# Antibody variants against a Streptomyces oxidase-domain protein

The target was a pyridoxamine 5'-phosphate oxidase N-terminal domain-containing protein from Streptomyces, possibly just one domain of it. The site spanned several β-strands and the loops and helices around them, and the binder was an antibody Fv. All structures and outcomes here came from computation, not from experiments.

Target sequence: MSEPCPPHPEASQPFGAPHPSPAPHASPAPDSEAATRLARERNVWLCTSRANGTPHVTPVWFVHHLGRWWIGSDERAVKIRNIRRSPTVSLALEDGDHPLVAEGTTRVLTTPFPPEIVAAFREKYGWDVSASRPGAGARVLLEVRTVRWLLAGTAQ

Starting Fv: VH: EVQLVQSGAEVKKPGSSVKVSCKASGYTFTDYLISWVRQAPGQGLEWMGEIDPENGIPYYAQKFQGRVTITADESTSTAYMELSSLRSEDTAVYYCARLNLRLGGALDYWGQGTLVTVSS VL: NFMLTQPHSVSESPGKTVTISCTRSSGNLIPEGLQWYQQRPGSAPTTVIYRANERPSGVPDRFSGSIDSSSNSASLTISGLKTEDEADYYCQSYGPASADPVFGGGTKLTVL

Here is the predicted structure of the unmutated complex.
């Protein structure tokens, strides 16, 4: 099995991002084709806010389960620092011709992780999302609850 | 032992608001979301929304968007649900429940319920 | 965007076995996010099954859950029925892309 490419750490600046309003409405995905793509597609681009308000975008592995995006990370990653400062994120799948773009809010979970999420990462990627390497920081699991779907299915 | 204790029954007039409290004990309050579910007399369960007490971010069912406000006070381990512009069809028992994502998203503990009666 | 359909009522004699169905109207059931709640008259619901077939501590093993993928349905089975099992039973699950829980309409179990 090929070795997965872990999410890349990023530099961040100490500057507060605007606090999001409380989610004003739920935005369910538009159809079952979107659900199939969420199960099958391997990467999502995760956008977080740096301290100075500038965006940071990095590709990550994910599973979509119970209406949430789940993303494993090292606790010391730049995206974790960004999210702890400002929990709003954007997510975009890779195909810009059939875009699937969501806005969501995060919480950071420590071990032990939900067993069905660990199993889903193992099924999708052959990888234990909870396993840490010697010398690395603790593993965390990002839970992203979708606030709304910006683009679902058709490029504009 | 995990407990969710809700505020007492209320009688309200149409057009007013009600705020129901849910005090949690027996666990770390910020580790679990609190969900709000209501049940009109003789009817089924209807999800209203939930809140993440760690970051204070609520999520609302579309039906209640604009009328419901869900908040949490970490210092008292208490969640609140406020429903405004009350109508007679809002007469129901209102429950808070703990969302356990480690149990498949089950509502694993429920408050005792708060009857809200809306009448003129 | 989907419904969970349950029979309105079922009845059976003490000591017998009853099965309550929960059928999803569109899209596949998600067993890892499917729950059953028991609500006795005048009481709050309690969880009797989570993740389709697991029991919380304190729930007797005569309560069991199963999934039938071919009919896109879940079942709650109660064997050795007791009079205290008389209650309303609700299934609950999630859509494929929404974190909003969906409840079934509920089933009144009468133990005659």

Numbering is sequential along each chain and follows no antibody scheme. In the starting model, acidic antibody residues paired with target R68, R107 and R145, while light-chain R51 paired with target E116. Each variant was made from, and compared with, the best design so far, called the baseline.

## The CDR3 loops around target L66, R68 and R145

Heavy-chain G104R replaced a CDR-H3 glycine that only grazed target L66 and E116. Against the baseline, it lowered predicted affinity sharply. No reliable pose emerged, so the arginine's contacts were unknown. The loop may have needed glycine's small size or backbone freedom.

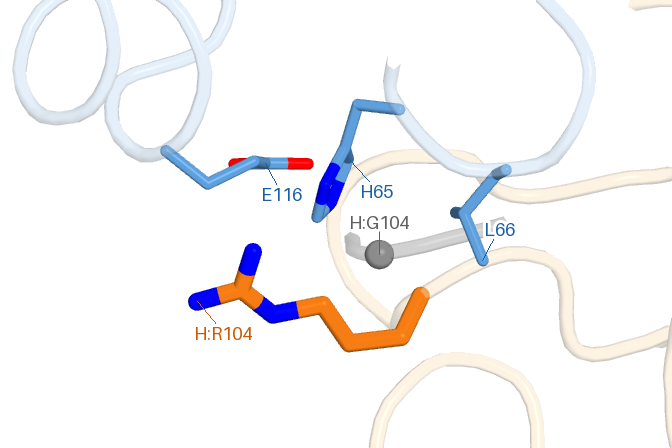
Heavy-chain G104R, with the old residue in gray, the new one in orange, and target H65, L66 and E116 in blue. In every panel, a dashed line is a polar contact in that particular model; a bond that most other predictions lack is treated as absent in the text.

Light-chain D100F replaced a CDR-L3 aspartate that formed a salt bridge with target R145. The computed verdict was a roughly equivalent binder, and the baseline stayed. Phenylalanine found no lasting contact, but the pose shifted and light-chain A99 gained a backbone hydrogen bond to target R68. That bond may have offset the loss, or the bridge may have contributed little.

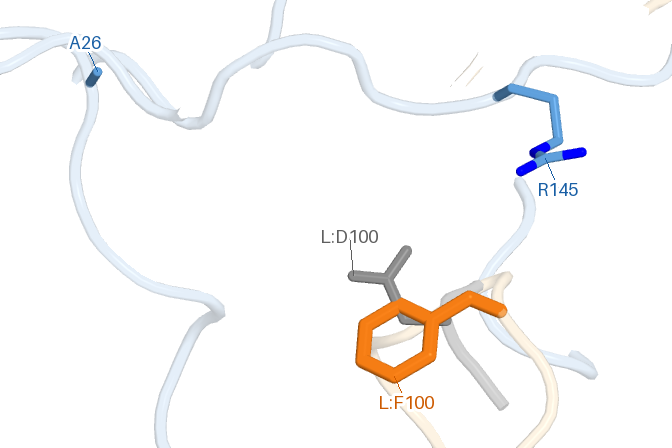
Light-chain D100F with target A26 and R145.

Heavy-chain L99K changed a CDR-H3 leucine that lightly brushed target R68. With it, the binder was predicted to rank far below the baseline. The complex could not be modelled with confidence. Leucine probably supported the loop's own packing, which a polar side chain would disturb, and a positive charge near target R68 could have added repulsion.

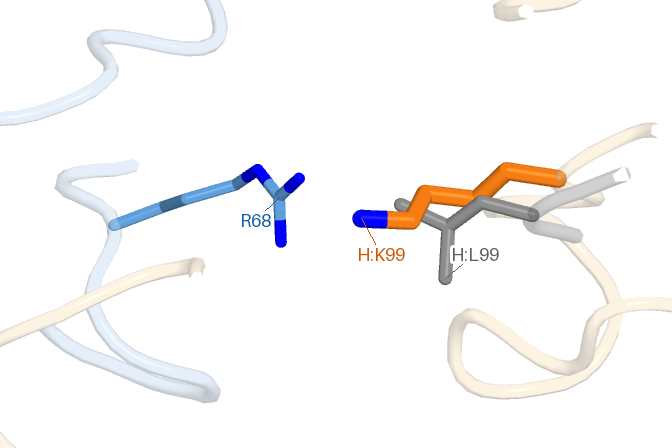
Heavy-chain L99K with target R68.

Light-chain A99K altered a CDR-L3 alanine nestled against target G67, R68 and R145. Following this mutation, the Fv was expected to bind much more weakly. Its position on the target became uncertain, plausibly because lysine brought both length and positive charge into a tight spot beside two arginines.

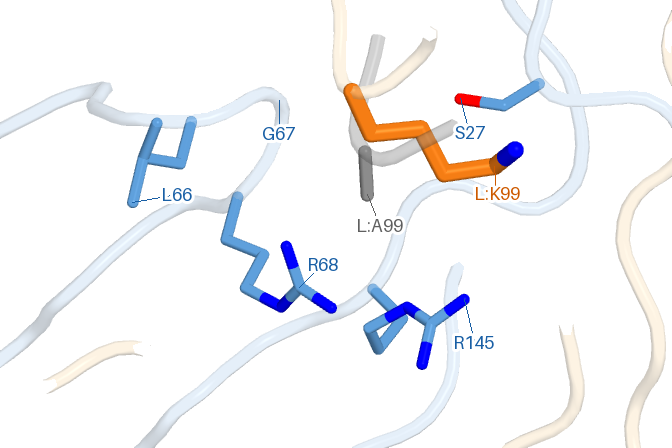
Light-chain A99K with target S27, L66, G67, R68 and R145.

Light-chain A99N put a neutral amide in place of the same alanine, next to target G67, R68 and R145. It hurt predicted binding badly, again leaving no dependable pose. Charge alone therefore could not explain both results. More likely, the space suited a methyl group and little that was larger or more polar.

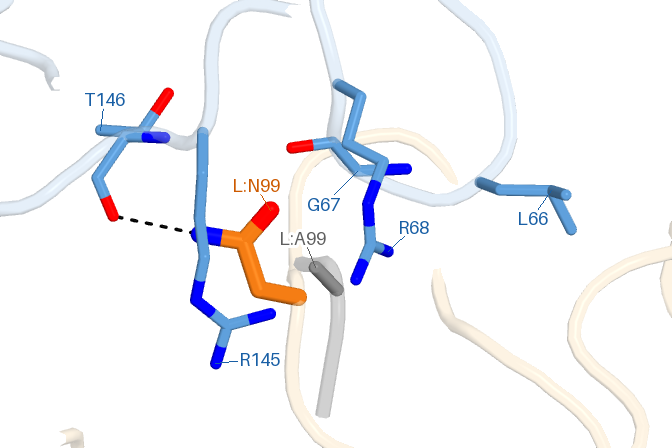
Light-chain A99N with target L66, G67, R68, R145 and T146.

## CDR-L1 and the tip of CDR-L3

Light-chain P31S replaced a CDR-L1 proline that had no consistent contact with the target. It raised predicted affinity over the baseline and was carried forward. Serine made no consistent contact either, but the pose shifted and light-chain A97 came to rest against target W149. Removing proline's backbone constraint may have let the light chain settle differently, although direct contacts did not explain the gain.

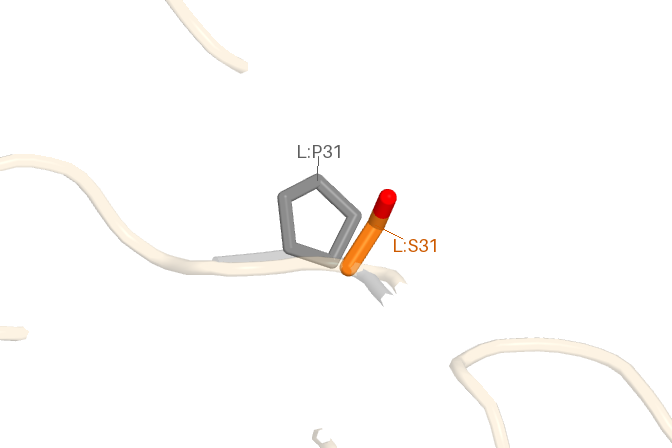
Light-chain P31S, with no target residue near enough to be drawn.

Light-chain A97Y enlarged the alanine that now lay against target P30 and W149. The prediction was an improved binder, which became the new baseline. Tyrosine kept both contacts and reached A34, A35 and L38 on a target helix. It also hydrogen-bonded to the backbone of target A35, while its own backbone bonded to target W149.

The ring probably covered a largely nonpolar patch that alanine was too small to fill. That apparently outweighed two losses: the salt bridge from heavy-chain E50 to target R68, and the packing of light-chain P96 against target A35.

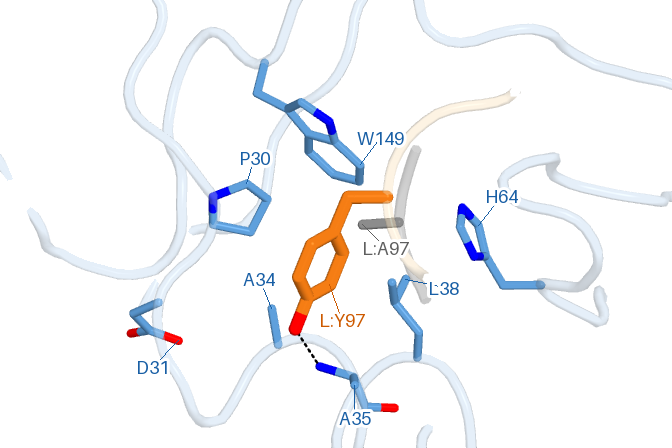
Light-chain A97Y with target P30, D31, A34, A35, L38, H64 and W149.

## CDR-H3 over the target's strands

Heavy-chain L99Q put glutamine in place of the leucine that skimmed target R68. This variant likely ranked below the baseline as a binder. Glutamine touched R68 just as lightly. Elsewhere, heavy-chain R102 gained packing against target P112, and heavy-chain T30 lost its backbone hydrogen bond to target R107. Together with the lysine result, this suggested that a nonpolar residue here helped hold the loops in place.

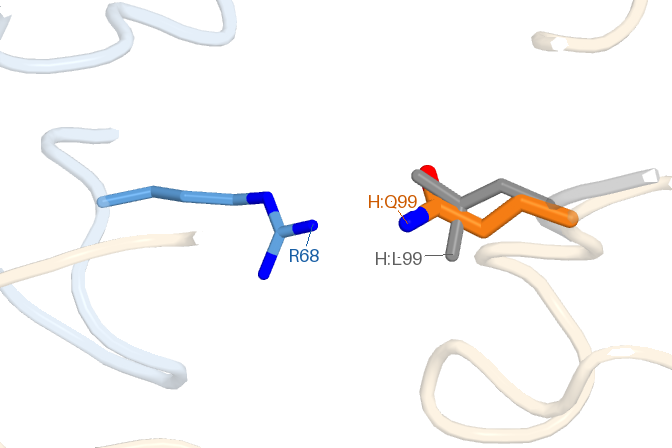
Heavy-chain L99Q with target R68.

Heavy-chain L101K changed a leucine that rested on target R68, W70 and E143. After the change, modelled binding was far weaker, and no trustworthy pose remained. Lysine might in principle have paired with target E143, but losing nonpolar packing on W70 and putting a like charge beside R68 probably mattered more.

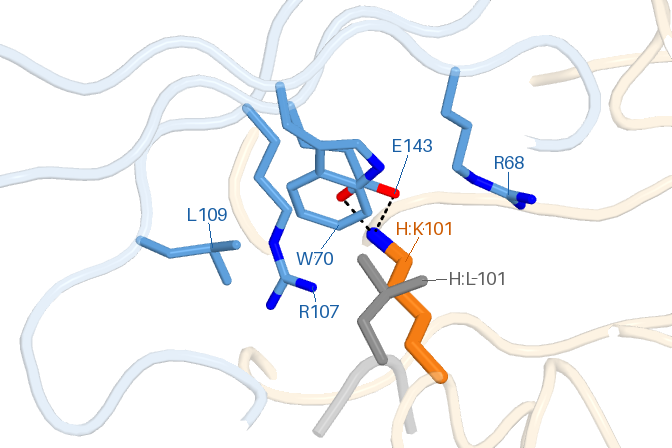
Heavy-chain L101K with target R68, W70, R107, L109 and E143.

## The light chain along target H64 to G67

Light-chain P96L replaced a CDR-L3 proline whose backbone hydrogen-bonded to target H64. It left predicted binding about unchanged and was not kept. Leucine lay against target A35 and formed a backbone-to-backbone hydrogen bond with target G67. Heavy-chain N55 gained a hydrogen bond to the backbone of target T106, and heavy-chain R102 packed against target P112, while heavy-chain D52 lost its packing on target R107. These exchanges seemed to cancel out.

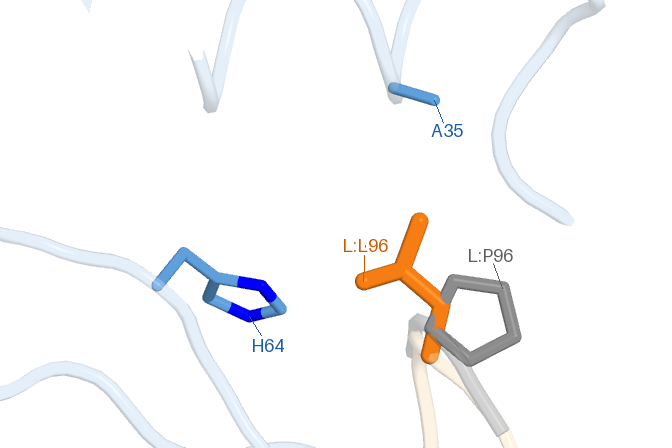
Light-chain P96L with target A35 and H64.

Light-chain G95R altered the neighboring glycine, which made only glancing contact with target L66 and G67. Relative to the baseline, it cut computed affinity steeply. Arginine merely brushed G67. Although heavy-chain N55 gained a bond to the backbone of target T106, light-chain P96 and Y97 lost their hydrogen bonds to target H64 and A35, respectively. Glycine probably allowed the loop shape that positioned those two residues.

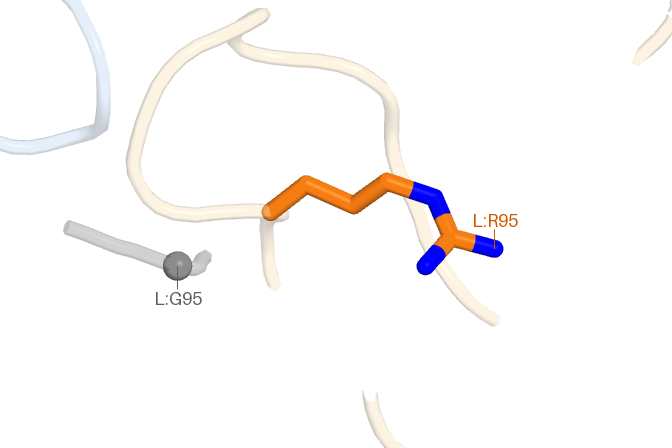
Light-chain G95R, with no target residue close enough to appear.

Light-chain I30H changed a CDR-L1 isoleucine at the fringe of target H65 and L66. The modelled verdict was a severely impaired binder. Histidine held no stable contact with the target, but so small a loss hardly explained so large a drop. Isoleucine may have been packing within the antibody to support the loop.

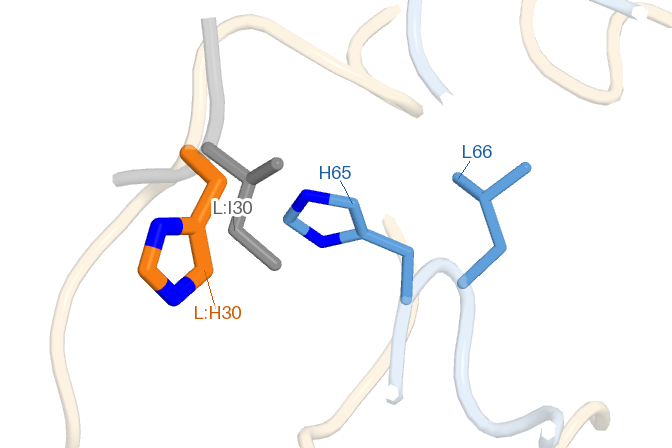
Light-chain I30H with target H65 and L66.

## The heavy chain across the sheet and its adjoining loop

Heavy-chain L101F put an aromatic ring where leucine met target R68, W70 and E143. With it, the Fv was expected to rank below the baseline. Phenylalanine packed against target L66, R68 and W70 but not E143, and heavy-chain E50 regained its salt bridge with target R68. Since the setback was smaller than with lysine, the site seemed to favor a nonpolar side chain, with leucine's shape fitting better than a flat ring.

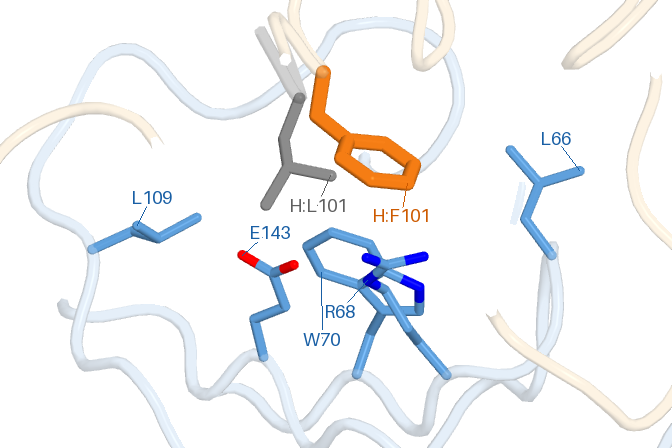
Heavy-chain L101F with target L66, R68, W70, L109 and E143.

Heavy-chain R102N shortened a CDR-H3 arginine that hydrogen-bonded to the backbone of target T110 and P112 and leaned on P114. Following this mutation, predicted binding was much weaker. Asparagine only skimmed target F113 through E116, and heavy-chain L101 lost its packing against target E143. Asparagine can donate hydrogen bonds too, but it was probably too short to reach the same carbonyls.

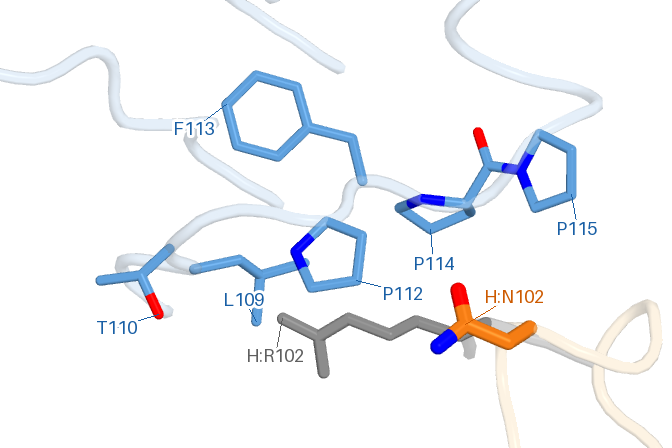
Heavy-chain R102N with target L109, T110 and P112 through P115.

Heavy-chain L33Y replaced a CDR-H1 leucine that sat against target R107. It helped predicted binding and was kept. Tyrosine retained that contact, extended its packing to target E143 and R145, and hydrogen-bonded to E143. Heavy-chain R102 also gained packing against target P112. Tyrosine likely suited this charged surface because its ring could lie along arginine side chains while its hydroxyl engaged the glutamate.

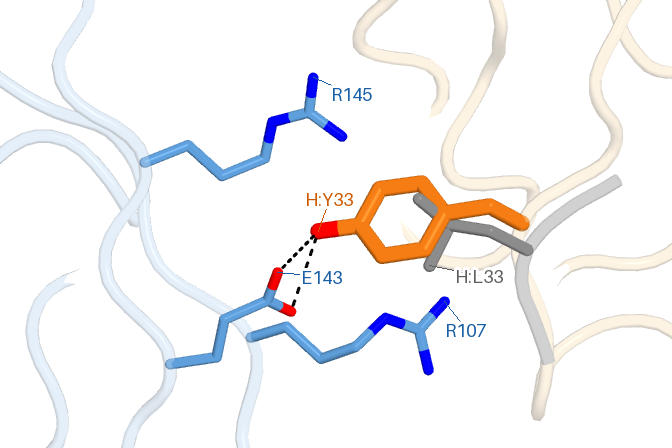
Heavy-chain L33Y with target R107, E143 and R145.

## The whole interface

The best design overall carried light-chain P31S, light-chain A97Y and heavy-chain L33Y. It was predicted to bind far better than the starting Fv, with a confidently modelled interface.

Final Fv: VH: EVQLVQSGAEVKKPGSSVKVSCKASGYTFTDYYISWVRQAPGQGLEWMGEIDPENGIPYYAQKFQGRVTITADESTSTAYMELSSLRSEDTAVYYCARLNLRLGGALDYWGQGTLVTVSS VL: NFMLTQPHSVSESPGKTVTISCTRSSGNLISEGLQWYQQRPGSAPTTVIYRANERPSGVPDRFSGSIDSSSNSASLTISGLKTEDEADYYCQSYGPYSADPVFGGGTKLTVL

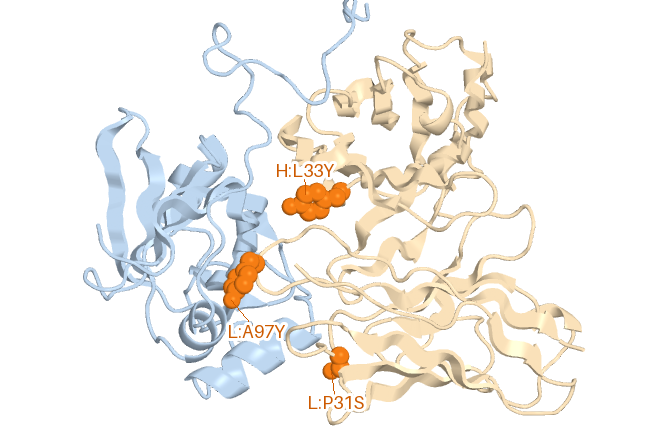
The final complex, with the target in pale blue, the binder in pale orange, and side chains that differ from the start as orange spheres.

The predictions favored a tyrosine on each of two patches: light-chain 97 against target P30, A34, A35, L38 and W149, and heavy-chain 33 against target R107, E143 and R145. They also favored leucine at heavy-chain 101 over target R68 and W70, and arginine's long reach at heavy-chain 102 for the backbone of target T110 and P112.

Complementary charges completed the modelled interface. Heavy-chain D52 and E54 paired with target R107, heavy-chain E50 and light-chain D100 with target R145, and light-chain R51 with target E116. Of these antibody residues, only D100 was varied, with little effect, so the importance of the others remained untested.

Positions with little direct contact mattered as well. The models preferred glycine at heavy-chain 104 and light-chain 95, aliphatic side chains at heavy-chain 99 and light-chain 30, and serine over proline at light-chain 31. They argued against adding positive charge near target R68 and R145, and against larger, polar replacements for the closely packed alanine at light-chain 99.